A binder for this site, on a Remorin_C domain-containing protein from Schistosoma, has to satisfy two kinds of chemistry at once. The target's helices display greasy and aromatic side chains that favor burial, alongside lysines and arginines that need water or an acidic partner. The binder began as two helices joined by an acid-rich loop. Every structure and binding outcome here was computed, with no measurements behind them.

Target sequence: MEDNWKGIKEPLTSTCQEVLGLKKHHHKEWISMKTLDKIKERKNKKAAINNSRTRAEKIQAQAEYIEANKQVKKSIRADKKKYMEELATTVEKAAREGNM

Starting binder: DEEEDEESIKLFKEMLKELNKEMSLLIIIVMHIPFHVMKESRKLMNEDEEDDEDEEEDEEEDIKMAKKVFKKLTKFPGRLIKKFIKLLAQ

The predicted pose of the binder on its target:
């Protein structure tokens, strides 16, 4: 049990990605640049809440943060779906070649 | 269906005998990748600890997507897929 996966999963995953030709070299994982930008925007909106000086400014900043957070989650879900679909295709191709 | 499962197990064992150790390890590692993505995405989504109901829906969708990746190896019997899933969950 513990000898098969605990503490070694991530190094094996990285090696496997290189062997399969998965594109780790681009510092590109499953996350798109668009999503990274949205995460940065969410962080800025969070800071604006803490920097608000009036109740009206704080309410507005909170609403903007809530919307930015929704956009981050939506973008993450899209990135995950795209990555998993590409992985499934790659796995299917590798399995066919391994059977030959 | 039970006859199909037994024949699929026999075919899978014969495929493993023809595959070298590196290919078998590759299959196990590829099945691990979806769980890594699931864990990382949760961290990015829940940085601020909101929306518990969204979290449950996201878990169900992540599991569904992981099953689709595993099913690209669907010539494997369901019992074998379950065994691989248990290994990855540890």
């Amino acid at each position: 049990m513990e000898d098969n996966w605990k503490g070694i999963k991530e190094p094996l995953t990285s090696t496997c990605q290189e062997v399969l030709g998965l594109k780790k070299h681009h510092h590109k994982e499953w996350i798109s640049m668009k999503t990274l930008d949205k995460i940065k925007e969410r962080k800025n909106k969070k800071a604006a809440i803490n920097n608000s000086r009036t109740r009206a400014e704080k309410i507005q900043a909170q609403a903007e943060y809530i919307e930015a957070n929704k956009q981050v989650k939506k973008s993450i879900r899209a990135d995950k779906k795209k990555y998993m679909e590409e992985l499934a295709t790659t796995v299917e191709k590798a399995a066919r070649e391994g059977n030959m | 269906d039970e006859e199909e499962d037994e024949e699929s197990i026999k075919l899978f064992k014969e495929m493993l005998k023809e595959l070298n150790k590196e290919m078998s390890l590759l299959i196990i590692i590829v099945m691990h990748i979806p769980f890594h993505v699931m864990k990382e995405s949760r961290k990015l989504m829940n940085e601020d600890e909101e929306d518990d109901e969204d979290e449950e829906e996201d878990e169900e969708e992540d599991i569904k997507m992981a099953k689709k990746v595993f099913k690209k190896l669907t010539k494997f019997p369901g019992r074998l897929i379950k065994k691989f899933i248990k290994l990855l969950a540890q």

Replacements always refer to the binder, and each variant was made from, and compared with, the best design so far.

## Variant 1: D54E/R79I/K83R

Binder D54 formed a salt bridge with target K73, while R79 and K83 had no steady partners. Predicted binding was essentially unchanged, so the starting design stayed. In a shifted pose, the longer E54 paired with target K73 and R77, R83 hydrogen-bonded to the backbone of target G98, and I79 found nothing. The extra polar contacts brought no clear benefit.

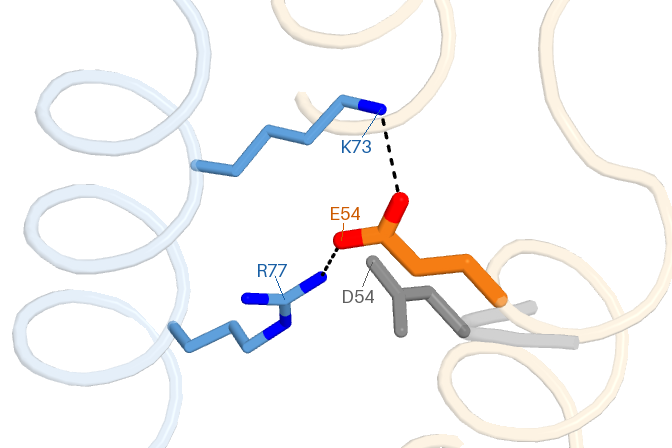
D54E beside target K73 and R77, with the old side chain gray, the new one orange and target residues blue. The close-ups each come from a single predicted structure, whose polar contacts are dashed; the description keeps to bonds found in a majority of the models.

## Variant 2: L19Y/L73R

Binder L19 had no consistent contact, and L73 lay against target V91. Predicted binding weakened, and the variant was dropped. No reliable pose emerged, though putting arginine's charge against a valine plausibly spoiled a nonpolar contact.

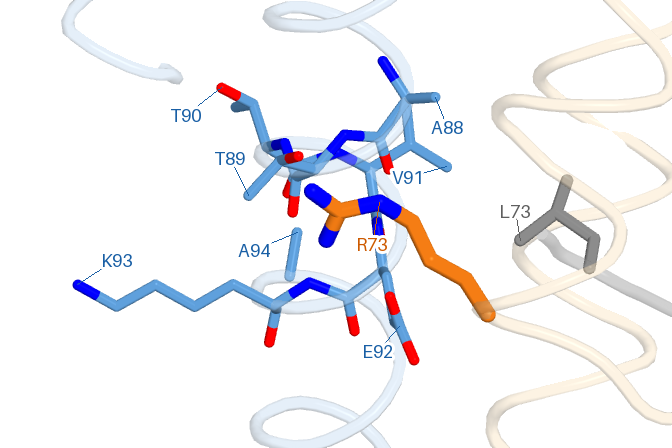
L73R laid onto the earlier pose, near target A88, V91 and E92.

## Variant 3: I29L/I33K/V37T

These binder residues formed a greasy stripe on the first helix: I29 touched target C16, I33 touched Y83 and L87, and V37 met W30, K80, Y83 and M84. The variant was rejected with far weaker predicted binding. Its placement was uncertain, but a charge and a hydroxyl would probably be costly to bury in this patch.

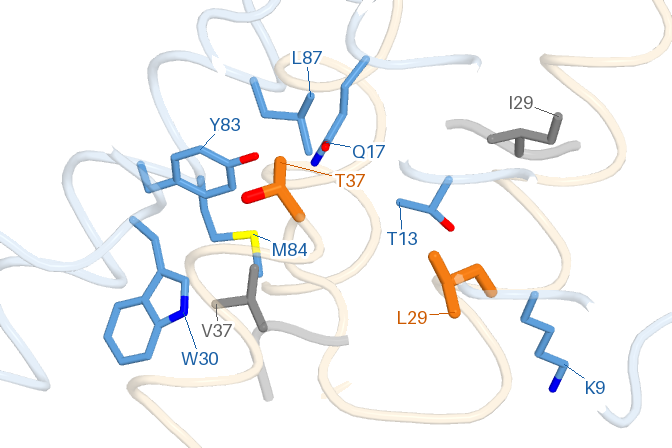
V37T and I29L laid onto the earlier pose, with target T13, W30, Y83, M84 and L87.

## Variant 4: D62E/Q90Y

Binder D62 paired with target K80, and the terminal Q90 grazed target K9. Binding was predicted to be weaker, leaving the starting design in place. Glutamate kept the charge, but without a trustworthy pose the cause remained unclear.

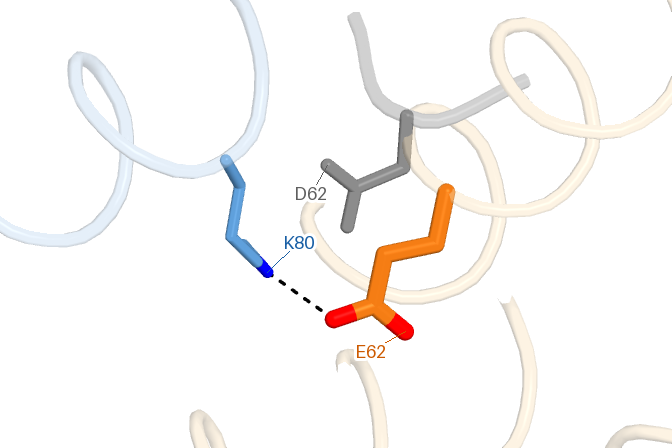
D62E beside target K80.

## Variant 5: M15Y/E49G

Neither M15, in the binder's first helix, nor E49, in its loop, touched the target consistently. Predicted binding grew stronger, and this became the best design so far.

The new residues made no steady contacts either. Elsewhere, binder L25 reached target L12, N46 hydrogen-bonded to target K73, and E50 took over from D48 as the partner of target K46. Glycine may have let the loop settle differently, but the replacements were not tested separately.

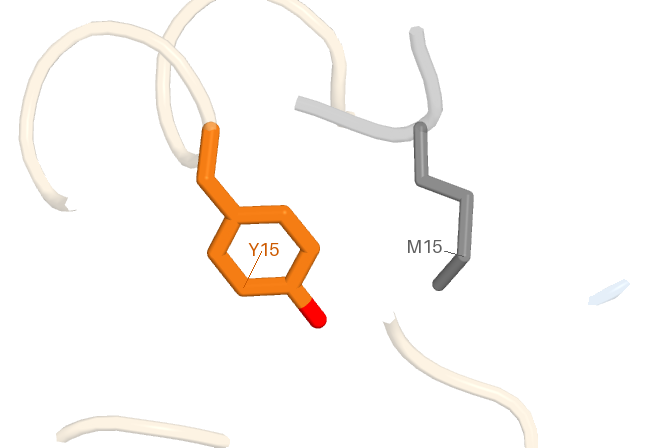
M15Y, with the old binder laid onto the new pose and no target residue close enough to draw.

## Variant 6: D48Y/D54H/M65W

Binder D48 now lacked a steady partner, D54 bridged target K73 and R77, and M65 rested on target K81 and M84. Predicted binding fell sharply, and the variant was discarded.

The binder adopted a different pose. Y48 touched target L36 and W65 met target M84, E85 and A88, but H54 held nothing. Losing the acid and adding bulky rings may both have disturbed the fit.

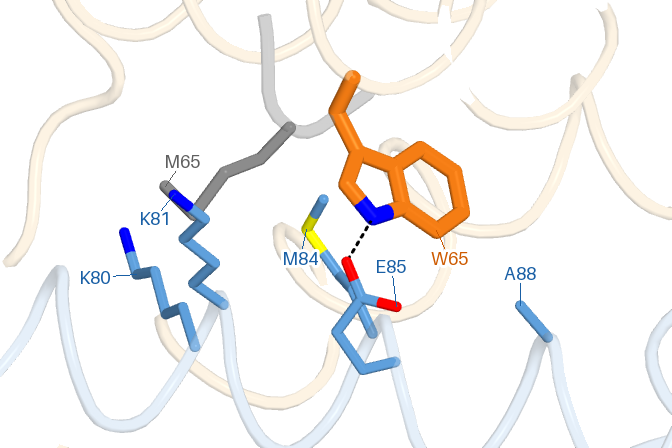
M65W among target K80, K81, M84, E85 and A88.

## Variant 7: F76L/L87S

On the binder's second helix, F76 touched target A95, while L87 had no regular contact at this stage. Predicted binding held about level, so variant 5 stayed. Neither new residue engaged the target steadily, suggesting that this pose depended little on either position.

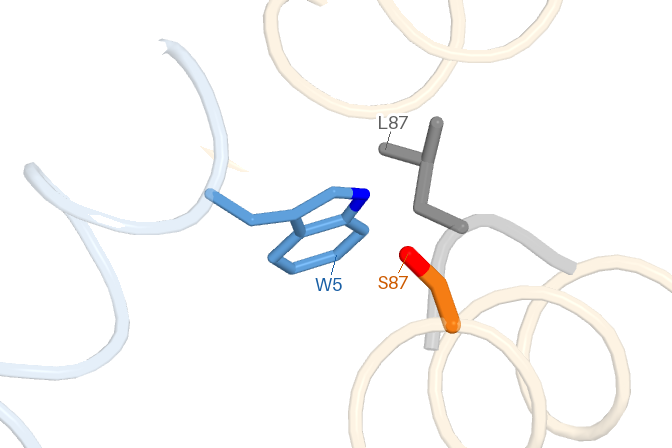
L87S near target W5, with the old binder laid onto the new pose.

## Variant 8: I33L/E50D/F76V

Binder I33 contacted target Y83, E50 engaged target K46 and Y65, and F76 touched target A95. The result was weaker predicted binding, and the replacements were dropped.

The pose shifted, with L33 only brushing target Y83 and L87, and V76 out of contact. D50 kept the hydrogen bond to target Y65 but lost the salt bridge. Shorter or differently branched side chains apparently fitted less well.

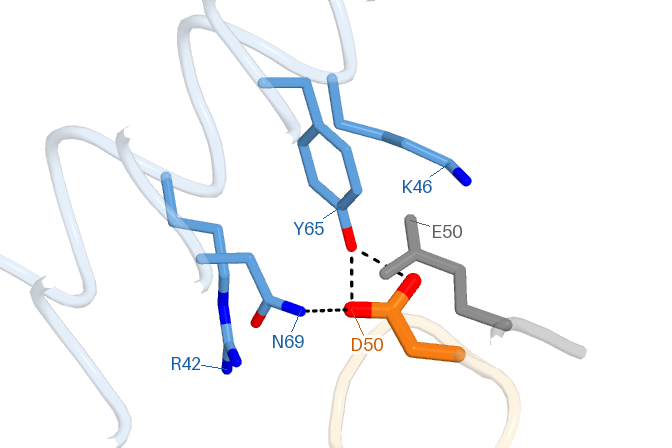
E50D near target R42, K46, Y65 and N69.

## Variant 9: K13F/N46T/D58S

Binder K13 leaned on target W5, N46 hydrogen-bonded to target K73, and D58 paired with target R77. Predicted binding was much weaker, so variant 5 remained.

F13 reached target I8 and L12 in a shifted pose, but T46 and S58 made only glancing contacts. New nonpolar packing seemingly could not offset the lost polar pairings.

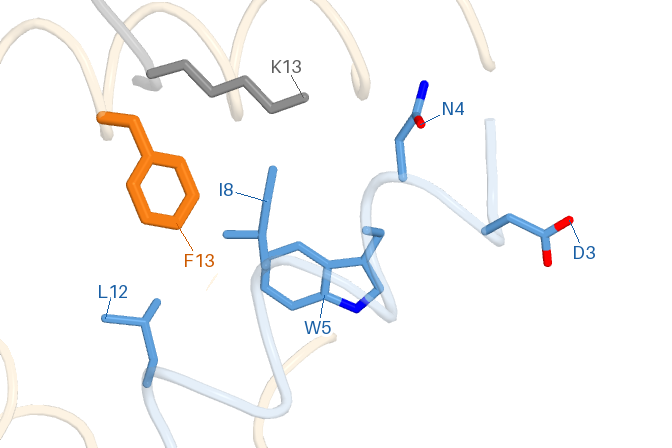
K13F near target W5, I8 and L12.

## Variant 10: P34A/F76L/R79I

Binder P34 sat against target M84 and L87, F76 touched target A95, and R79 had no steady partner. With stronger predicted binding, this variant became the best design so far.

The pose shifted: A34 kept target M84, L76 met V91, and I79 brushed A95. Binder V30 and M38 also gained packing on target L87 and M84, respectively. Proline lacks the backbone NH that a helix uses for hydrogen bonding, so alanine may have regularized the first helix. The other replacements had appeared in variants with little effect, which hints at P34A without isolating it.

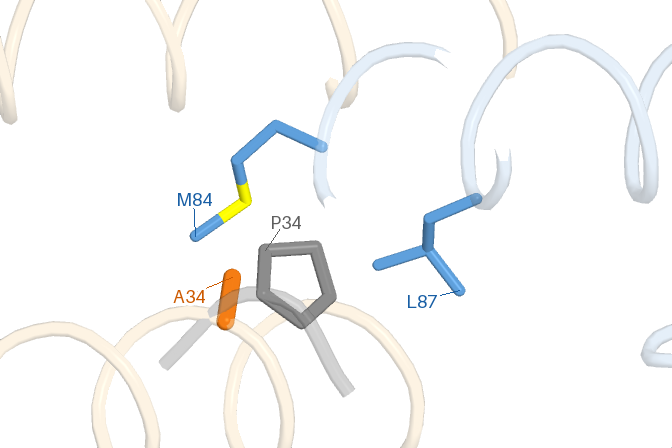
P34A beside target M84 and L87.

## Variant 11: E22L/D54E/F84L

Binder E22 lay against target L12, D54 bridged target K73 and R77, and F84 had no steady contact. Predicted binding strengthened, and all three replacements were carried forward.

L22 packed against target K9 and L12, L84 reached target W5, and E54 kept its salt bridges. Binder Y15 and L19 also met target W5, and E18 paired with target K9, although some loop contacts disappeared. Exchanging an acid for leucine beside a greasy residue probably helped the binder close around the target's N-terminal helix.

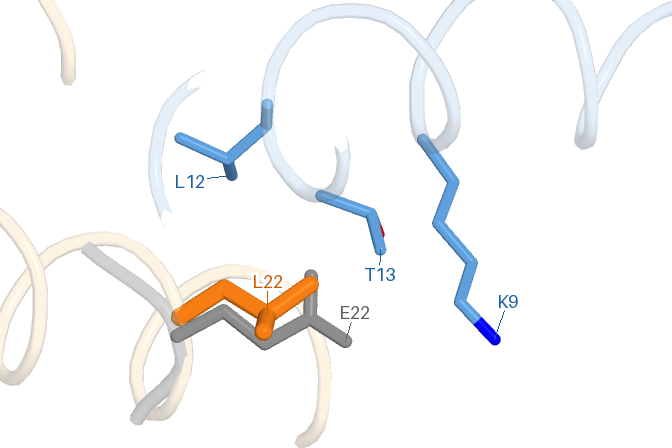
E22L with target K9, L12 and T13, the old binder laid onto the new pose.

## Variant 12: I29F/E40S

Binder I29 now packed against target V19 and L20, while E40 lay on target W30 and hydrogen-bonded to it. Predicted binding dropped, and variant 11 stayed.

F29 additionally reached target K23, but binder H32 lost that same partner, perhaps crowded out by the ring. S40 still touched target W30 but gave up the hydrogen bond.

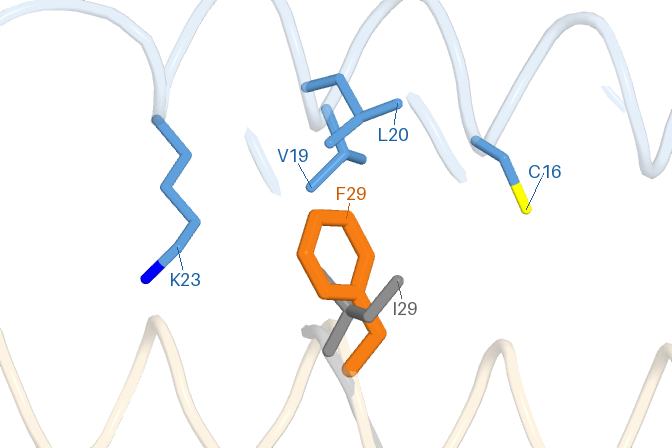
I29F among target C16, V19, L20 and K23.

## Variant 13: I79Q/K83L

Binder I79 rested on target A95, and K83 on target I8. This pair weakened predicted binding and was not kept. L83 retained target I8 and added G98, whereas Q79 scarcely reached A95. Polar glutamine may suit that methyl group poorly, though packing was also lost along the first helix.

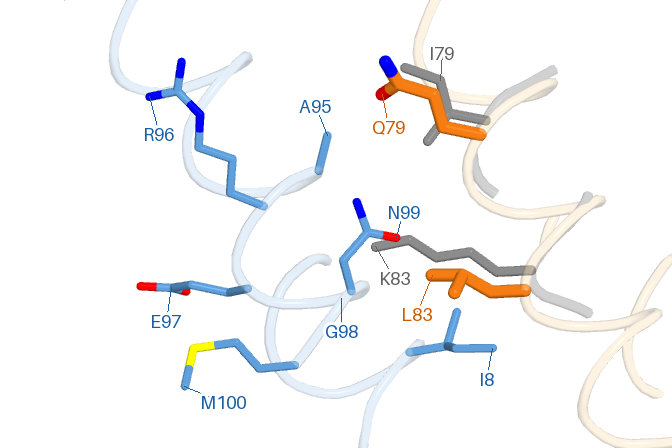
K83L and I79Q near target I8, A95 and G98.

## Variant 14: V30T/A34F/L87Q

Binder V30 touched target V19, L87 and V91, and A34 touched M84. The binder's own L87 now covered target M1, N4, W5 and I8. Weaker predicted binding ruled the variant out.

T30 kept only target L87, and Q87 only target N4, consistent with polar groups fitting badly in greasy surroundings. F34 still met target M84, but binder M38 no longer did.

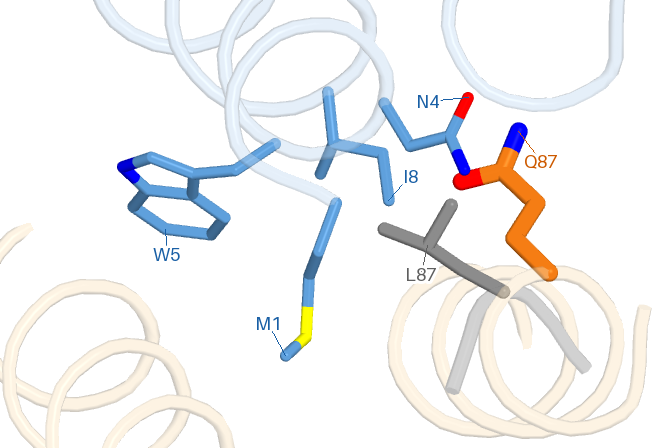
L87Q near target M1, N4, W5 and I8.

## Variant 15: Y15F/I29L/V30I

Binder Y15 lay on target W5, I29 on V19 and L20, and V30 on V19, L87 and V91. Predicted binding came out weaker, and variant 11 stood.

F15 and L29 kept their partners, but I30 only skimmed target L87 and V91. Even one extra carbon may have been awkward there, although the other replacements could have contributed.

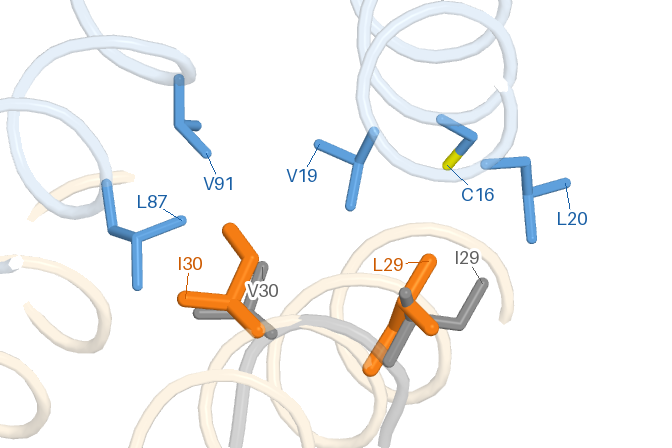
I29L and V30I with target C16, V19, L20, L87 and V91.

## Variant 16: L26A/E40L/L87F

Binder L26 covered target T15, C16 and V19, E40 hydrogen-bonded to W30, and binder L87 met target M1, N4, W5 and I8. The variant was set aside with weaker predicted binding.

A26 and L40 hardly reached the target, and F87 kept just target N4 and I8. Alanine probably left a gap, and leucine cannot accept tryptophan's hydrogen bond.

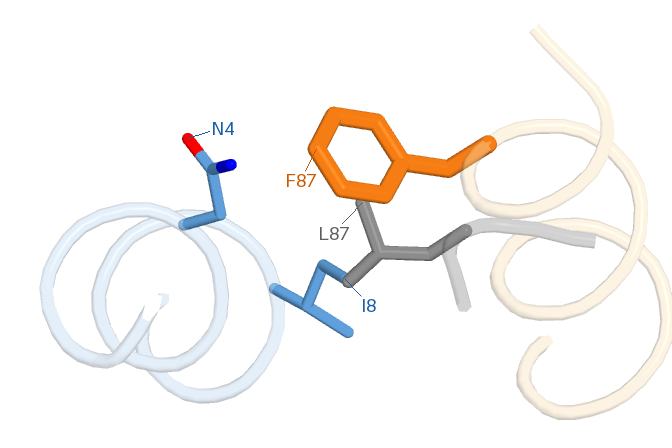
L87F beside target N4 and I8, with the old binder laid onto the new pose.

## Variant 17: E47D/E54L/L84A

Binder E47 engaged target R42 and Y65, E54 bridged K73 and R77, and L84 touched W5. Predicted binding declined, so these replacements were dropped.

D47 kept its partners and added a salt bridge to target K46. However, L54 lost steady contact and A84 merely grazed target I8. As with histidine earlier, removing the acid at 54 was a likely cost.

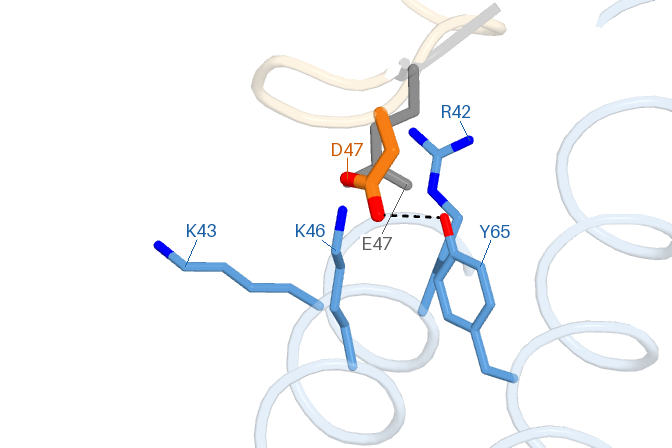
E47D near target R42, K43, K46 and Y65.

## Variant 18: L11H/S41Q/L80V

Binder L11 touched target M1, S41 sat against W30 and hydrogen-bonded to K80, and L80 packed on L12 and A95. Predicted binding was far weaker, and the variant was rejected.

H11 lost contact and V80 only brushed target I8. The larger Q41 added target I76 but lost the hydrogen bond. Poorer packing and a crowded serine pocket may both have contributed.

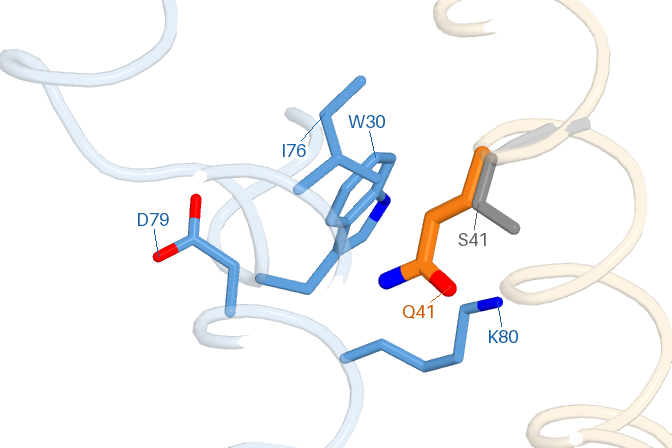
S41Q among target W30, I76, D79 and K80.

## What the target wants

Variant 11 was the best design overall, with a confidently modelled interface and far stronger predicted binding than the start. It carried M15Y/E22L/P34A/E49G/D54E/F76L/R79I/F84L.

Final binder: DEEEDEESIKLFKEYLKELNKLMSLLIIIVMHIAFHVMKESRKLMNEDGEDDEEEEEDEEEDIKMAKKVFKKLTKLPGILIKKLIKLLAQ

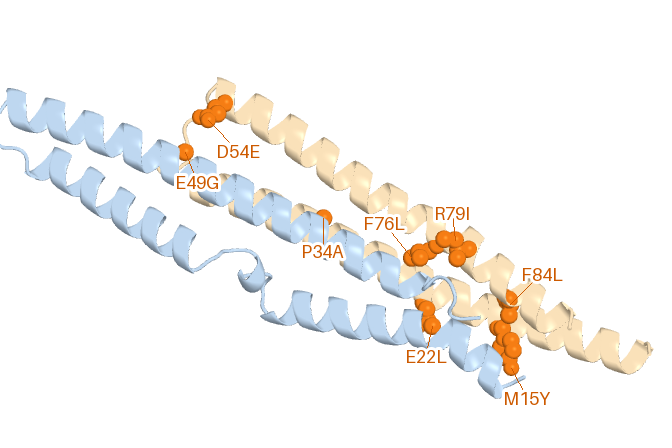
The final complex, with the target pale blue, the binder pale orange and side chains differing from the start as orange spheres.

Because replacements came in groups, the preferences at single positions are inferences. The predictions favor a continuous nonpolar face: binder L26, I29, V30, I33, A34 and V37 against target V19, L20, W30, Y83, M84 and L87. They also favor binder Y15 and leucines at 19, 22, 80, 84 and 87 around target W5, I8 and L12, with binder L73, L76 and I79 covering target V91 and A95.

The favored polar partners are binder E40 for target W30, a small S41 for target K80, and acids at binder 47, 54, 58 and 62 for target R42, K73, R77 and K80. Either aspartate or glutamate served at 54.

The predictions argue against putting polar groups in the greasy face, removing those acids, shrinking well-packed leucines or forcing bulk into snug positions. They may also disfavor proline within the first helix. Even conservative replacements deserve caution, since new contacts often came at the expense of existing ones.